User: The target is the U-box domain of Arabidopsis thaliana putative U-box domain-containing protein 58: QPPSSFFCPITQEVMKDPHFAADGFTYEAESIRKWLSTGHQTSPMTNLRLSHLTLVPNRALRSAIEELV

The starting binder is a 125-residue nanobody: DVQLVESGGGLVQAGGSLRLSCAASGFTFSTDIMYWGRQAPGKGREWVSGISGRISATAYASSVKGRFTISRDNAKNTLYLQMNNLKPEDTALYYCAKNPFDFSSGTDSGGDIYWGQGTQVTVSS

The two are predicted to dock like this:
């Protein structure tokens, strides 16, 4: 069974393209982009304002997920 | 319509424990990100903890980490906050809250957090 860290907090599915947000959580890139594109500037997990809106690929997690499949 | 009803607050001595409950209705509870927040007298509302839907990923404010545990029972549409080792500075009105994004439908309700009415927690020294 996949570790819980492999799942996107938004979609609740194993991520295909995990990205870090400024809140320190990793999300499915498409899902966090949609959250931001609707005008939110806050963390989906904390509702605190994000210090920046830049998303960074989580390459280590992506590699771990790819080894599972 | 979204309804969030908190309960379980009360008066407790420092070092004690309380468990708060939040009964949720009017939305698909199991898929939505939920929060606990609190407001101390004379202060603004502060985020305390969050939990994702079915996989139950959790996050905590640094002031409560290690003492508070957020959990959910999706079969009962109920959110919980277990508060241990309570301190006088934890005295506040505690609110259950729902993320405005409806994760089951993918729609956004306009960006505002849905908040309950709150349950009072008072920690005496």
């Amino acid at each position: 069974q996949p570790p819980s860290s492999f799942f996107c907090p938004i979609t609740q599915e194993v991520m295909k393209d995990p990205h870090f947000a400024a809140d320190g959580f990793t999300y499915e890139a498409e899902s966090i982009r949609k959250w931001l594109s609707t005008g939110h500037q806050t963390s989906p997990m904390t509702n605190l304002r994000l210090s920046h809106l830049t998303l960074v690929p989580n390459r280590a997690l992506r590699s771990a997920i790819e080894e599972l499949v | 319509d979204v309804q969030l009803v908190e309960s379980g607050g009360g008066l407790v001595q420092a070092g004690g424990s309380l468990r708060l409950s939040c009964a949720a209705s009017g939305f698909t509870f199991s898929t939505d990100i939920m929060y606990w927040g609190r407001q101390a007298p004379g202060k603004g509302r502060e985020w305390v903890s969050g939990i994702s839907g079915r996989i139950s990923a959790t996050a905590y404010a640094s002031s409560v980490k290690g003492r508070f545990t957020i959990s959910r029972d999706n079969a009962k549409n109920t959110l919980y906050l277990q508060m241990n080792n309570l301190k006088p500075e934890d005295t506040a009105l505690y609110y259950c809250a729902k993320n405005p994004f409806d994760f089951s439908s993918g729609t956004d309700s306009g960006g505002d957090i849905y908040w309950g009415q709150g349950t009072q927690v008072t920690v005496s020294s």

Where is the site?

Advisor: It covers target loop residues Q1, F7, P9 to Q12, H40 and S43 to L48, helical S4, W35 and T38, and strand residue F25. Numbering is sequential along each chain, without an antibody scheme. All structures and outcomes here are computed, and none is backed by experiment.

User: The start, our first reference, has no reliable pose to read contacts from. Do D32S in CDR1 and F103V in CDR3 give the target a stronger partner?

Advisor: Yes, a stronger predicted partner, which becomes the reference. S32 makes no steady contact, and V103 only grazes target I10 and T11. These contacts explain little, and this round cannot separate the two swaps.

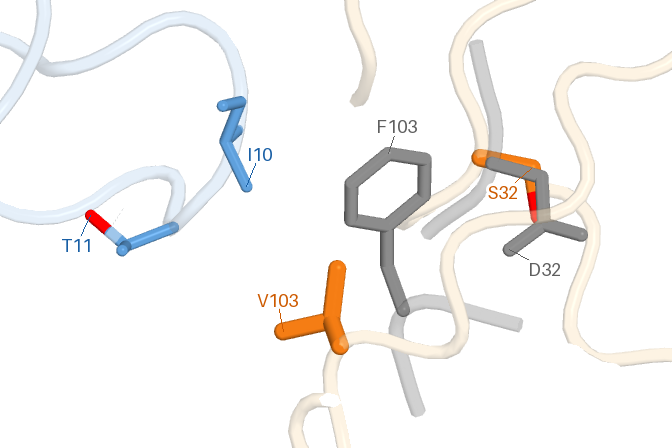
F103V and D32S near target I10 and T11, with old side chains gray, new ones orange and target residues blue. Each close-up shows one of several predicted models, with close polar atoms joined by dashes; the discussion ignores those that don't recur across predictions.

User: I55 in CDR2 rests against target S4 and F7, and its backbone hydrogen-bonds to Q12. Does the I55L variant bind more tightly?

Advisor: No, predicted binding is essentially unchanged, so I55 stays. Leucine keeps only the F7 contact, while binder V103 gains packing against target T11 and the G111 backbone bonds to target H40, perhaps compensating.

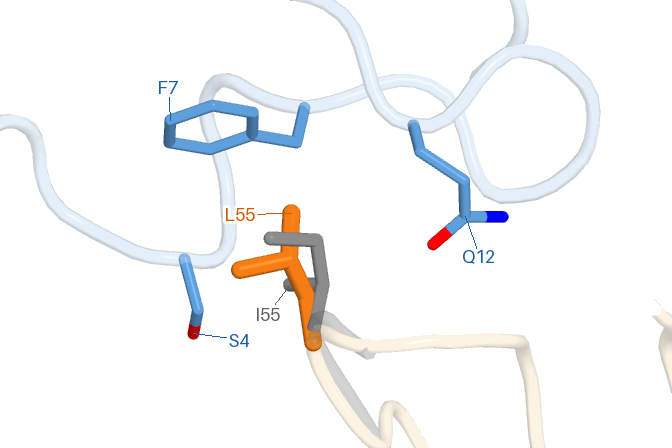
I55L with target S4, F7 and Q12.

User: S52 in CDR2 lies against target P9, and D108 in CDR3 hydrogen-bonds to target T38 and H40. Would S52I with D108F strengthen the grip?

Advisor: No, the modelled grip weakens, and the pair is dropped. No reliable pose remains. Both swaps replace a polar side chain with a larger hydrophobic one, so either could be responsible.

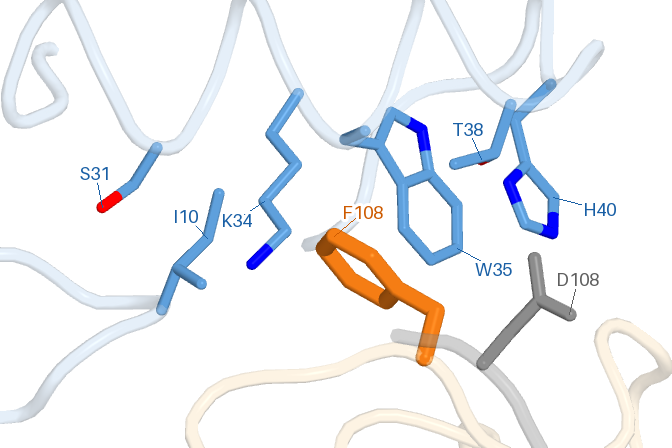
D108F with target I10, S31, K34, W35, T38 and H40.

User: Does D108Q alone, changing that same partner of target T38 and H40, make a stronger binder?

Advisor: No, a slightly weaker one by prediction, so D108 stays. Glutamine loses both hydrogen bonds and merely brushes target K34. Packing also shifts elsewhere, with binder Y35 losing target M45 and T46. The shorter, charged aspartate probably suits T38 and H40 better.

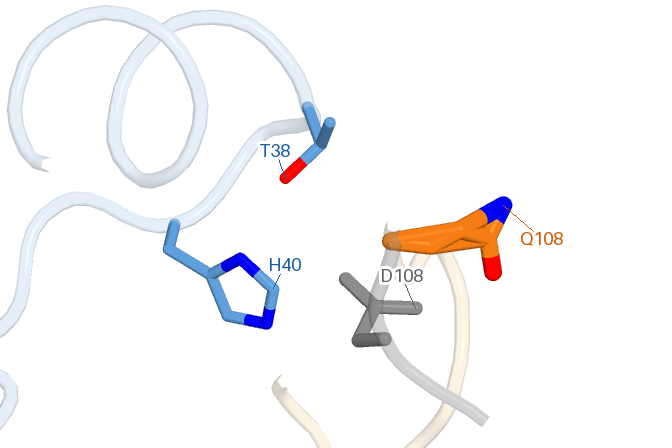
D108Q with target T38 and H40.

User: A57 in CDR2 just reaches target M45. Is binding tighter with A57T plus D108F, which replaces the aspartate bonded to target T38 and H40?

Advisor: Yes, it is predicted to be tighter, and both swaps enter the reference. T57 packs against target F25 and M45, while F108 trades the hydrogen bonds for contact with target I10, K34 and W35. Either new patch of packing could account for the gain.

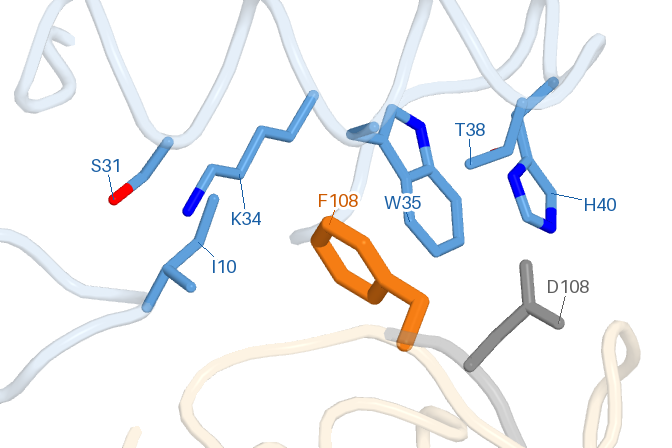
D108F among target I10, S31, K34, W35, T38 and H40.

User: F101 in CDR3 now leans on target I10. Would F101V strengthen the hold?

Advisor: Yes, it strengthens computed binding and is kept. V101 sits against target W35, a contact F101 lost in the previous round. Binder R54 gains a bond to the target Q12 backbone, and V103 and F108 add packing. The smaller side chain may let the loop settle better.

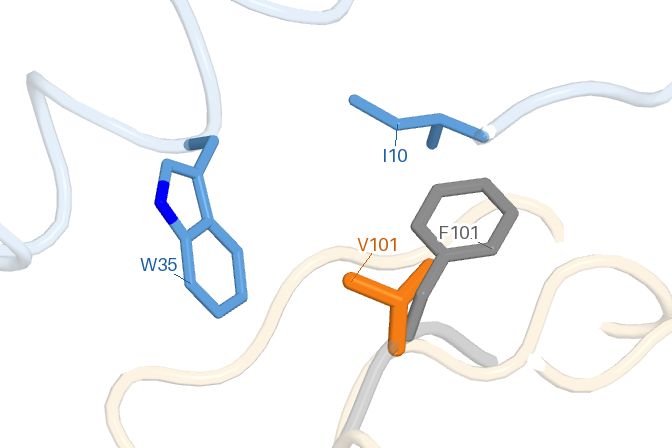
F101V with target I10 and W35.

User: I55 still contacts target S4, F7 and Q12, while S109 in CDR3 skims target T38 and H40. Do I55G and S109T make a stronger partner?

Advisor: No, an equivalent one in the model, so the reference stands. G55 has no steady contact, and T109 only grazes target H40. Binder R54 and S56 take over packing against target S4, F7 and Q12, which may offset the loss.

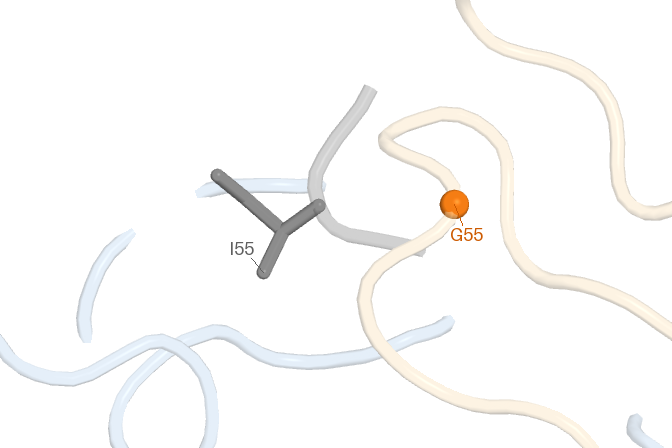
I55G with the old binder laid onto the new pose and no target residue close enough to draw.

User: T107 in CDR3 has no steady target contact. Does the T107D variant bind more tightly?

Advisor: No, expected binding hardly changes, and T107 stays. Aspartate finds no steady partner either. Nearby binder backbone gains bonds to target K34, T38 and H40, while bonds to target T46 and Q12 disappear, plausibly an even trade.

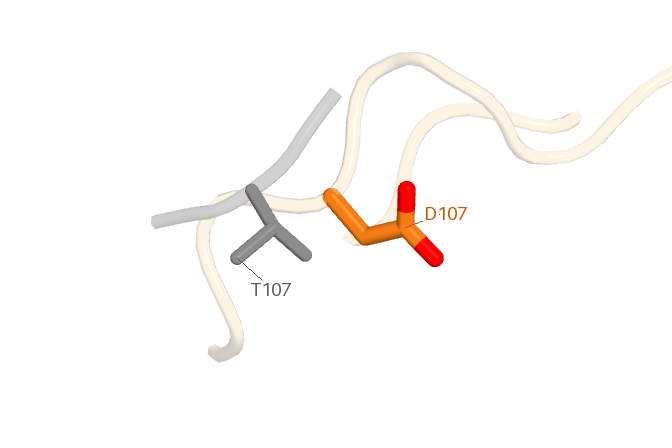
T107D, with no target residue close enough to draw.

User: Would I55G by itself, removing the side chain that meets target S4 and F7, strengthen the grip?

Advisor: No, predicted binding stays roughly where it was, and I55 remains. Glycine again loses the contacts, and binder R54 and S56 again cover that patch. The isoleucine seems dispensable because its neighbours can stand in.

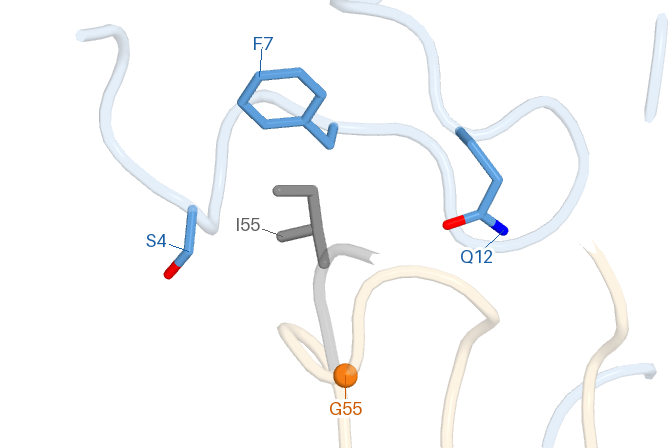
I55G with target S4, F7 and Q12.

User: G110 in CDR3 lightly touches target T38 and H40. Does G110L give the target a stronger partner?

Advisor: No, a weaker one by prediction, so G110 stays. Leucine packs against target K34, W35 and T38, but binder R54 loses its bond to target Q12, and V103 its packing against target T11. Accommodating leucine may distort the loop enough to outweigh the added contact.

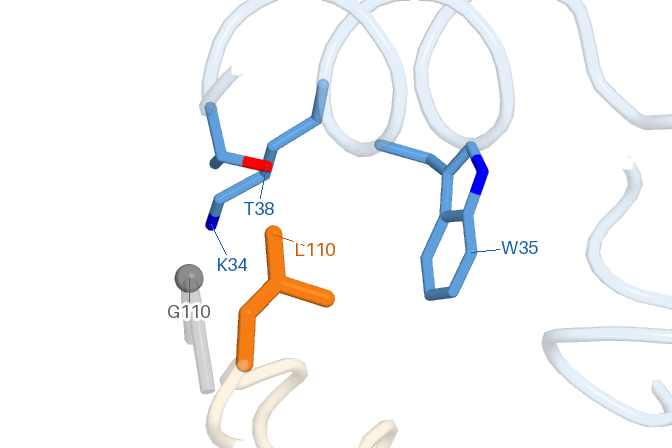
G110L with target K34, W35 and T38, the old binder laid onto the new pose.

User: G50 in CDR2 makes only glancing contact with target M45. Does G50L tighten binding?

Advisor: No, modelled binding is far weaker, and the swap is dropped. There is no dependable pose to inspect. A likely reason is that the target approaches too closely here to leave room for leucine.

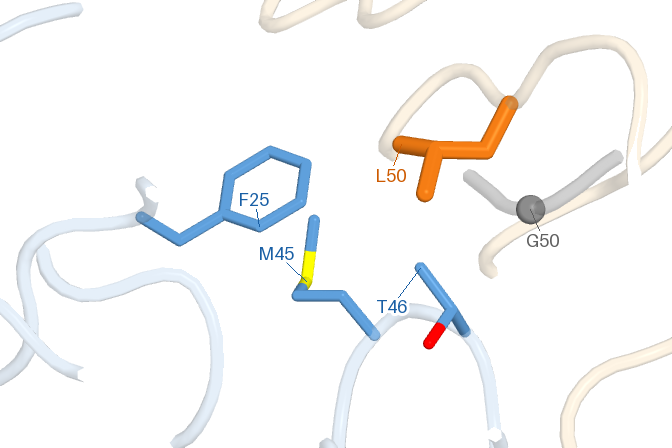
G50L with target F25, M45 and T46.

User: Would S52I alone, at the serine resting on target P9, strengthen the hold?

Advisor: No, it greatly weakens the predicted hold, so S52 stays. Again no reliable pose emerges, perhaps because branched isoleucine crowds P9. This swap could by itself explain the earlier loss alongside D108F.

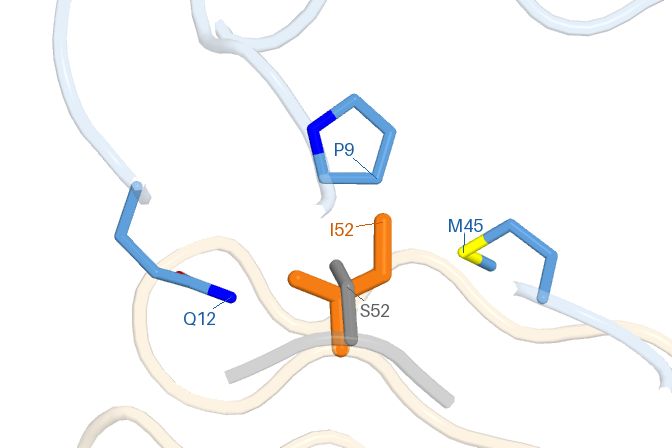
S52I with target P9, Q12 and M45.

User: V103 packs against target T11. Does reverting it with V103F make a stronger partner?

Advisor: No, a weaker one in the model, and V103 stays. Phenylalanine contacts target I10 and Q12 instead, while binder I33 loses target P9 and I10, and Y35 loses packing against target P44. The ring may displace these neighbours. This supports a role for valine in the first round, though D32S remains untested alone.

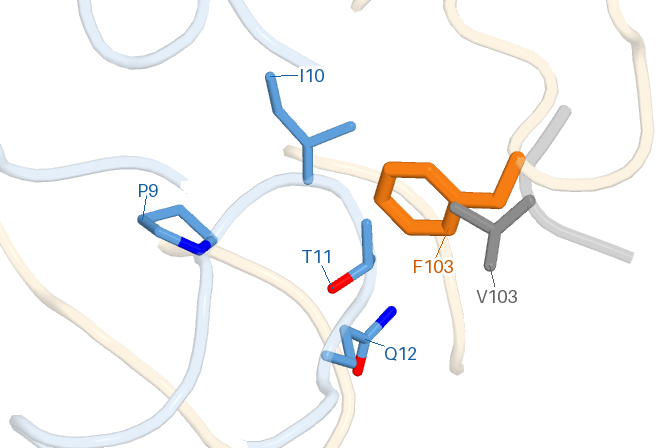
V103F with target P9, I10, T11 and Q12.

User: G50 grazes target M45, and S109 grazes target T38 and H40. Does a variant with G50W and S109L bind more tightly?

Advisor: No, computed binding is far weaker, and neither swap is kept. No trustworthy pose remains. Given G50L, crowding at position 50 is the likelier cause, but the effect of S109L is unknown.

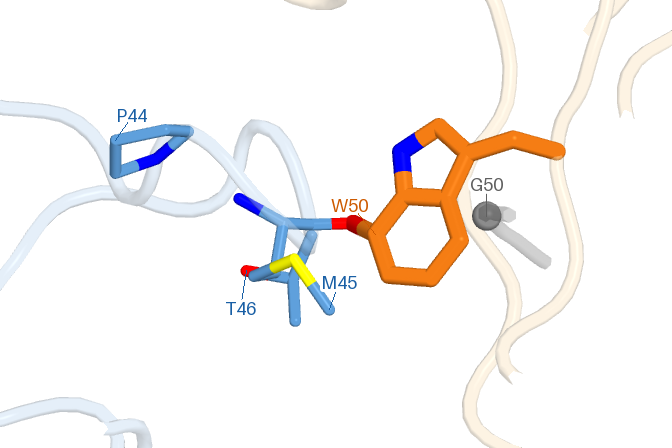
G50W with target P44, M45 and T46.

User: T58 in CDR2 brushes target F25. Would T58F strengthen the grip?

Advisor: Yes, it strengthens predicted binding and joins the reference. F58 only skims target F25 and M45, and binder R54 loses its bond to the target Q12 backbone. An aromatic ring may suit this hydrophobic edge, but the contacts do not explain the gain.

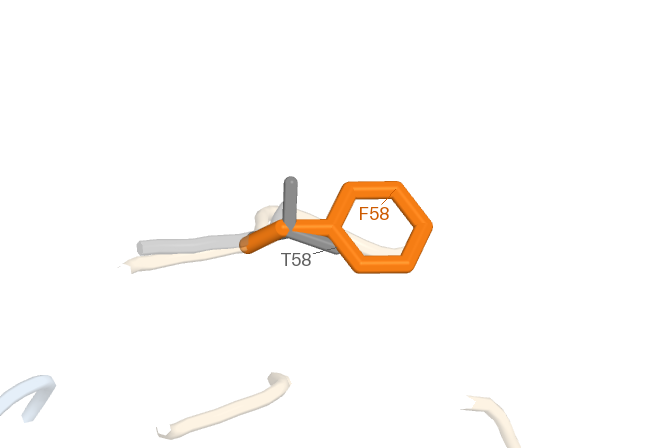
T58F, with no target residue near enough to be drawn.

User: F108 lies against target I10, S31 and K34. Does going back with F108D give the target a stronger partner?

Advisor: Yes, a stronger predicted partner, and the new reference. D108 recovers its hydrogen bonds to target T38 and H40, which appear to be worth more than the ring's packing. That suggests A57T drove the earlier paired gain, although the surrounding design has since changed.

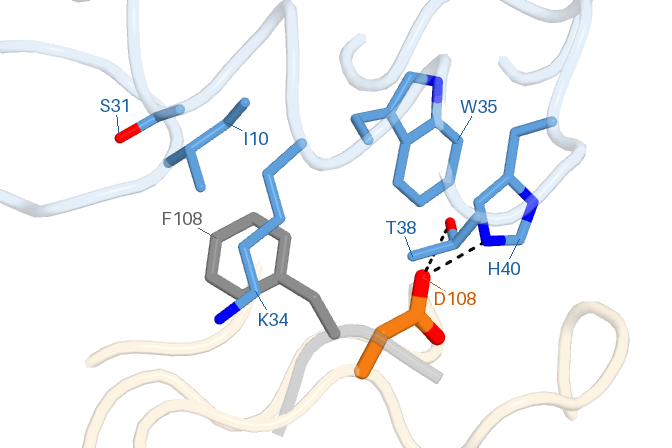
F108D with target I10, S31, K34, W35, T38 and H40.

User: I55 retains its packing against target S4 and F7 and its backbone bond to Q12. Does the I55Y variant bind more tightly?

Advisor: Yes, slightly more tightly in the model, so it is carried forward. Tyrosine keeps those contacts and adds packing against target Q12. A small benefit from the broader ring fits a position where leucine and glycine make little difference.

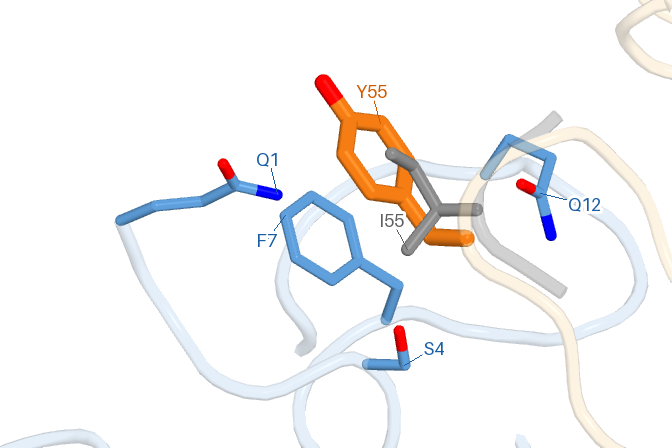
I55Y with target Q1, S4, F7 and Q12.

User: G111 in CDR3 just reaches target H40. Would G111N strengthen the hold?

Advisor: No, it weakens the computed hold, and G111 stays. Asparagine also only grazes H40, while binder S109 and G110 gain contacts with target T38 and H40. The contacts do not explain the loss; the loop may need glycine's backbone freedom.

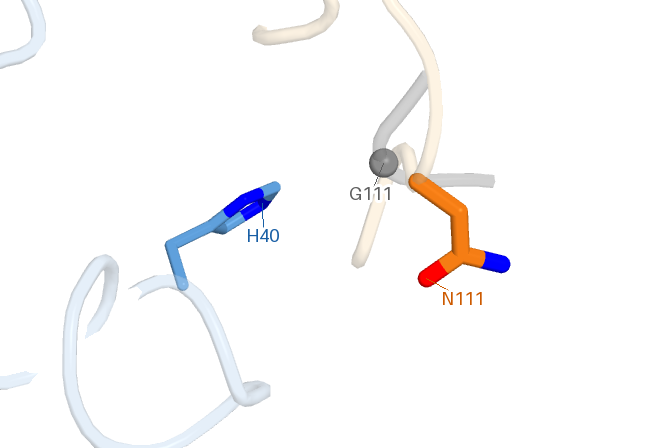
G111N with target H40.

User: Y35 in CDR1 hydrogen-bonds to the target P44 backbone and packs along P44 to N47. Does Y35S make a stronger partner?

Advisor: No, a far weaker one by prediction, so Y35 stays. Serine scarcely reaches target N47, and binder I33, W47 and Y55 also lose contacts. Binder N99 gains bonds to target M45 and N47, but these apparently cannot replace a ring that spans the loop and positions a hydroxyl against its backbone.

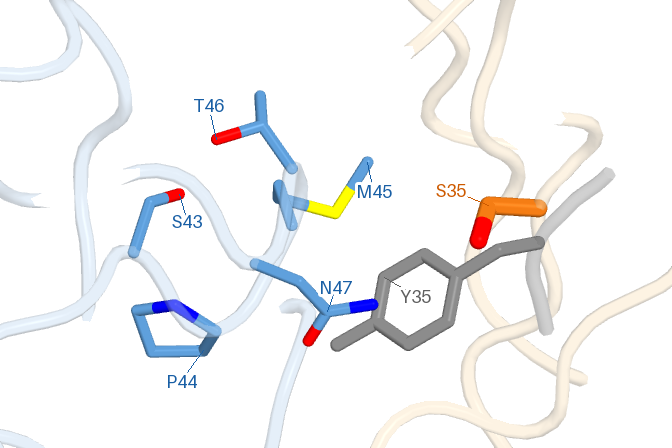
Y35S with target S43, P44, M45, T46 and N47.

User: Which design is best overall?

Advisor: The reference carrying D32S, I55Y, A57T, T58F, F101V and F103V, with D108 restored. It has a confident modelled interface and is predicted to bind far better than the start.

Its sequence is: DVQLVESGGGLVQAGGSLRLSCAASGFTFSTSIMYWGRQAPGKGREWVSGISGRYSTFAYASSVKGRFTISRDNAKNTLYLQMNNLKPEDTALYYCAKNPVDVSSGTDSGGDIYWGQGTQVTVSS

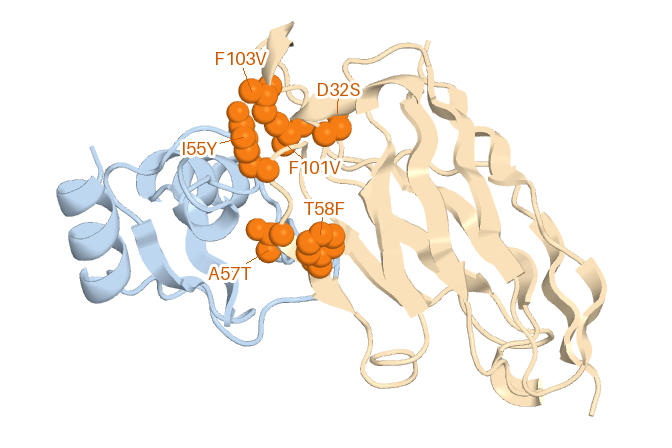
The whole final complex, with the target pale blue, the binder pale orange and side chains that differ from the start as orange spheres.

User: What does this target want from a binder?

Advisor: The predictions favor close packing around the target's P44 to L48 loop, with hydrogen bonds to its backbone. Binder Y35 is central, joined by framework W47 and polar N99, while hydrophobic I33 bridges that loop and target P9 and I10.

In CDR3, they favor compact valines at 101 and 103, against target W35 and T11 respectively, and aspartate at 108 bonded to target H40. In CDR2, they favor phenylalanine at 58 and probably threonine at 57, beside target F25 and M45. Position 55 is tolerant, with a slight preference for tyrosine.

They disfavor bulk at binder G50 and S52, leucine at G110, asparagine at G111, phenylalanine at 101, 103 or 108, and shrinking Y35 to serine. Added contact does not by itself improve predicted binding, and small residues near this target often seem best left small.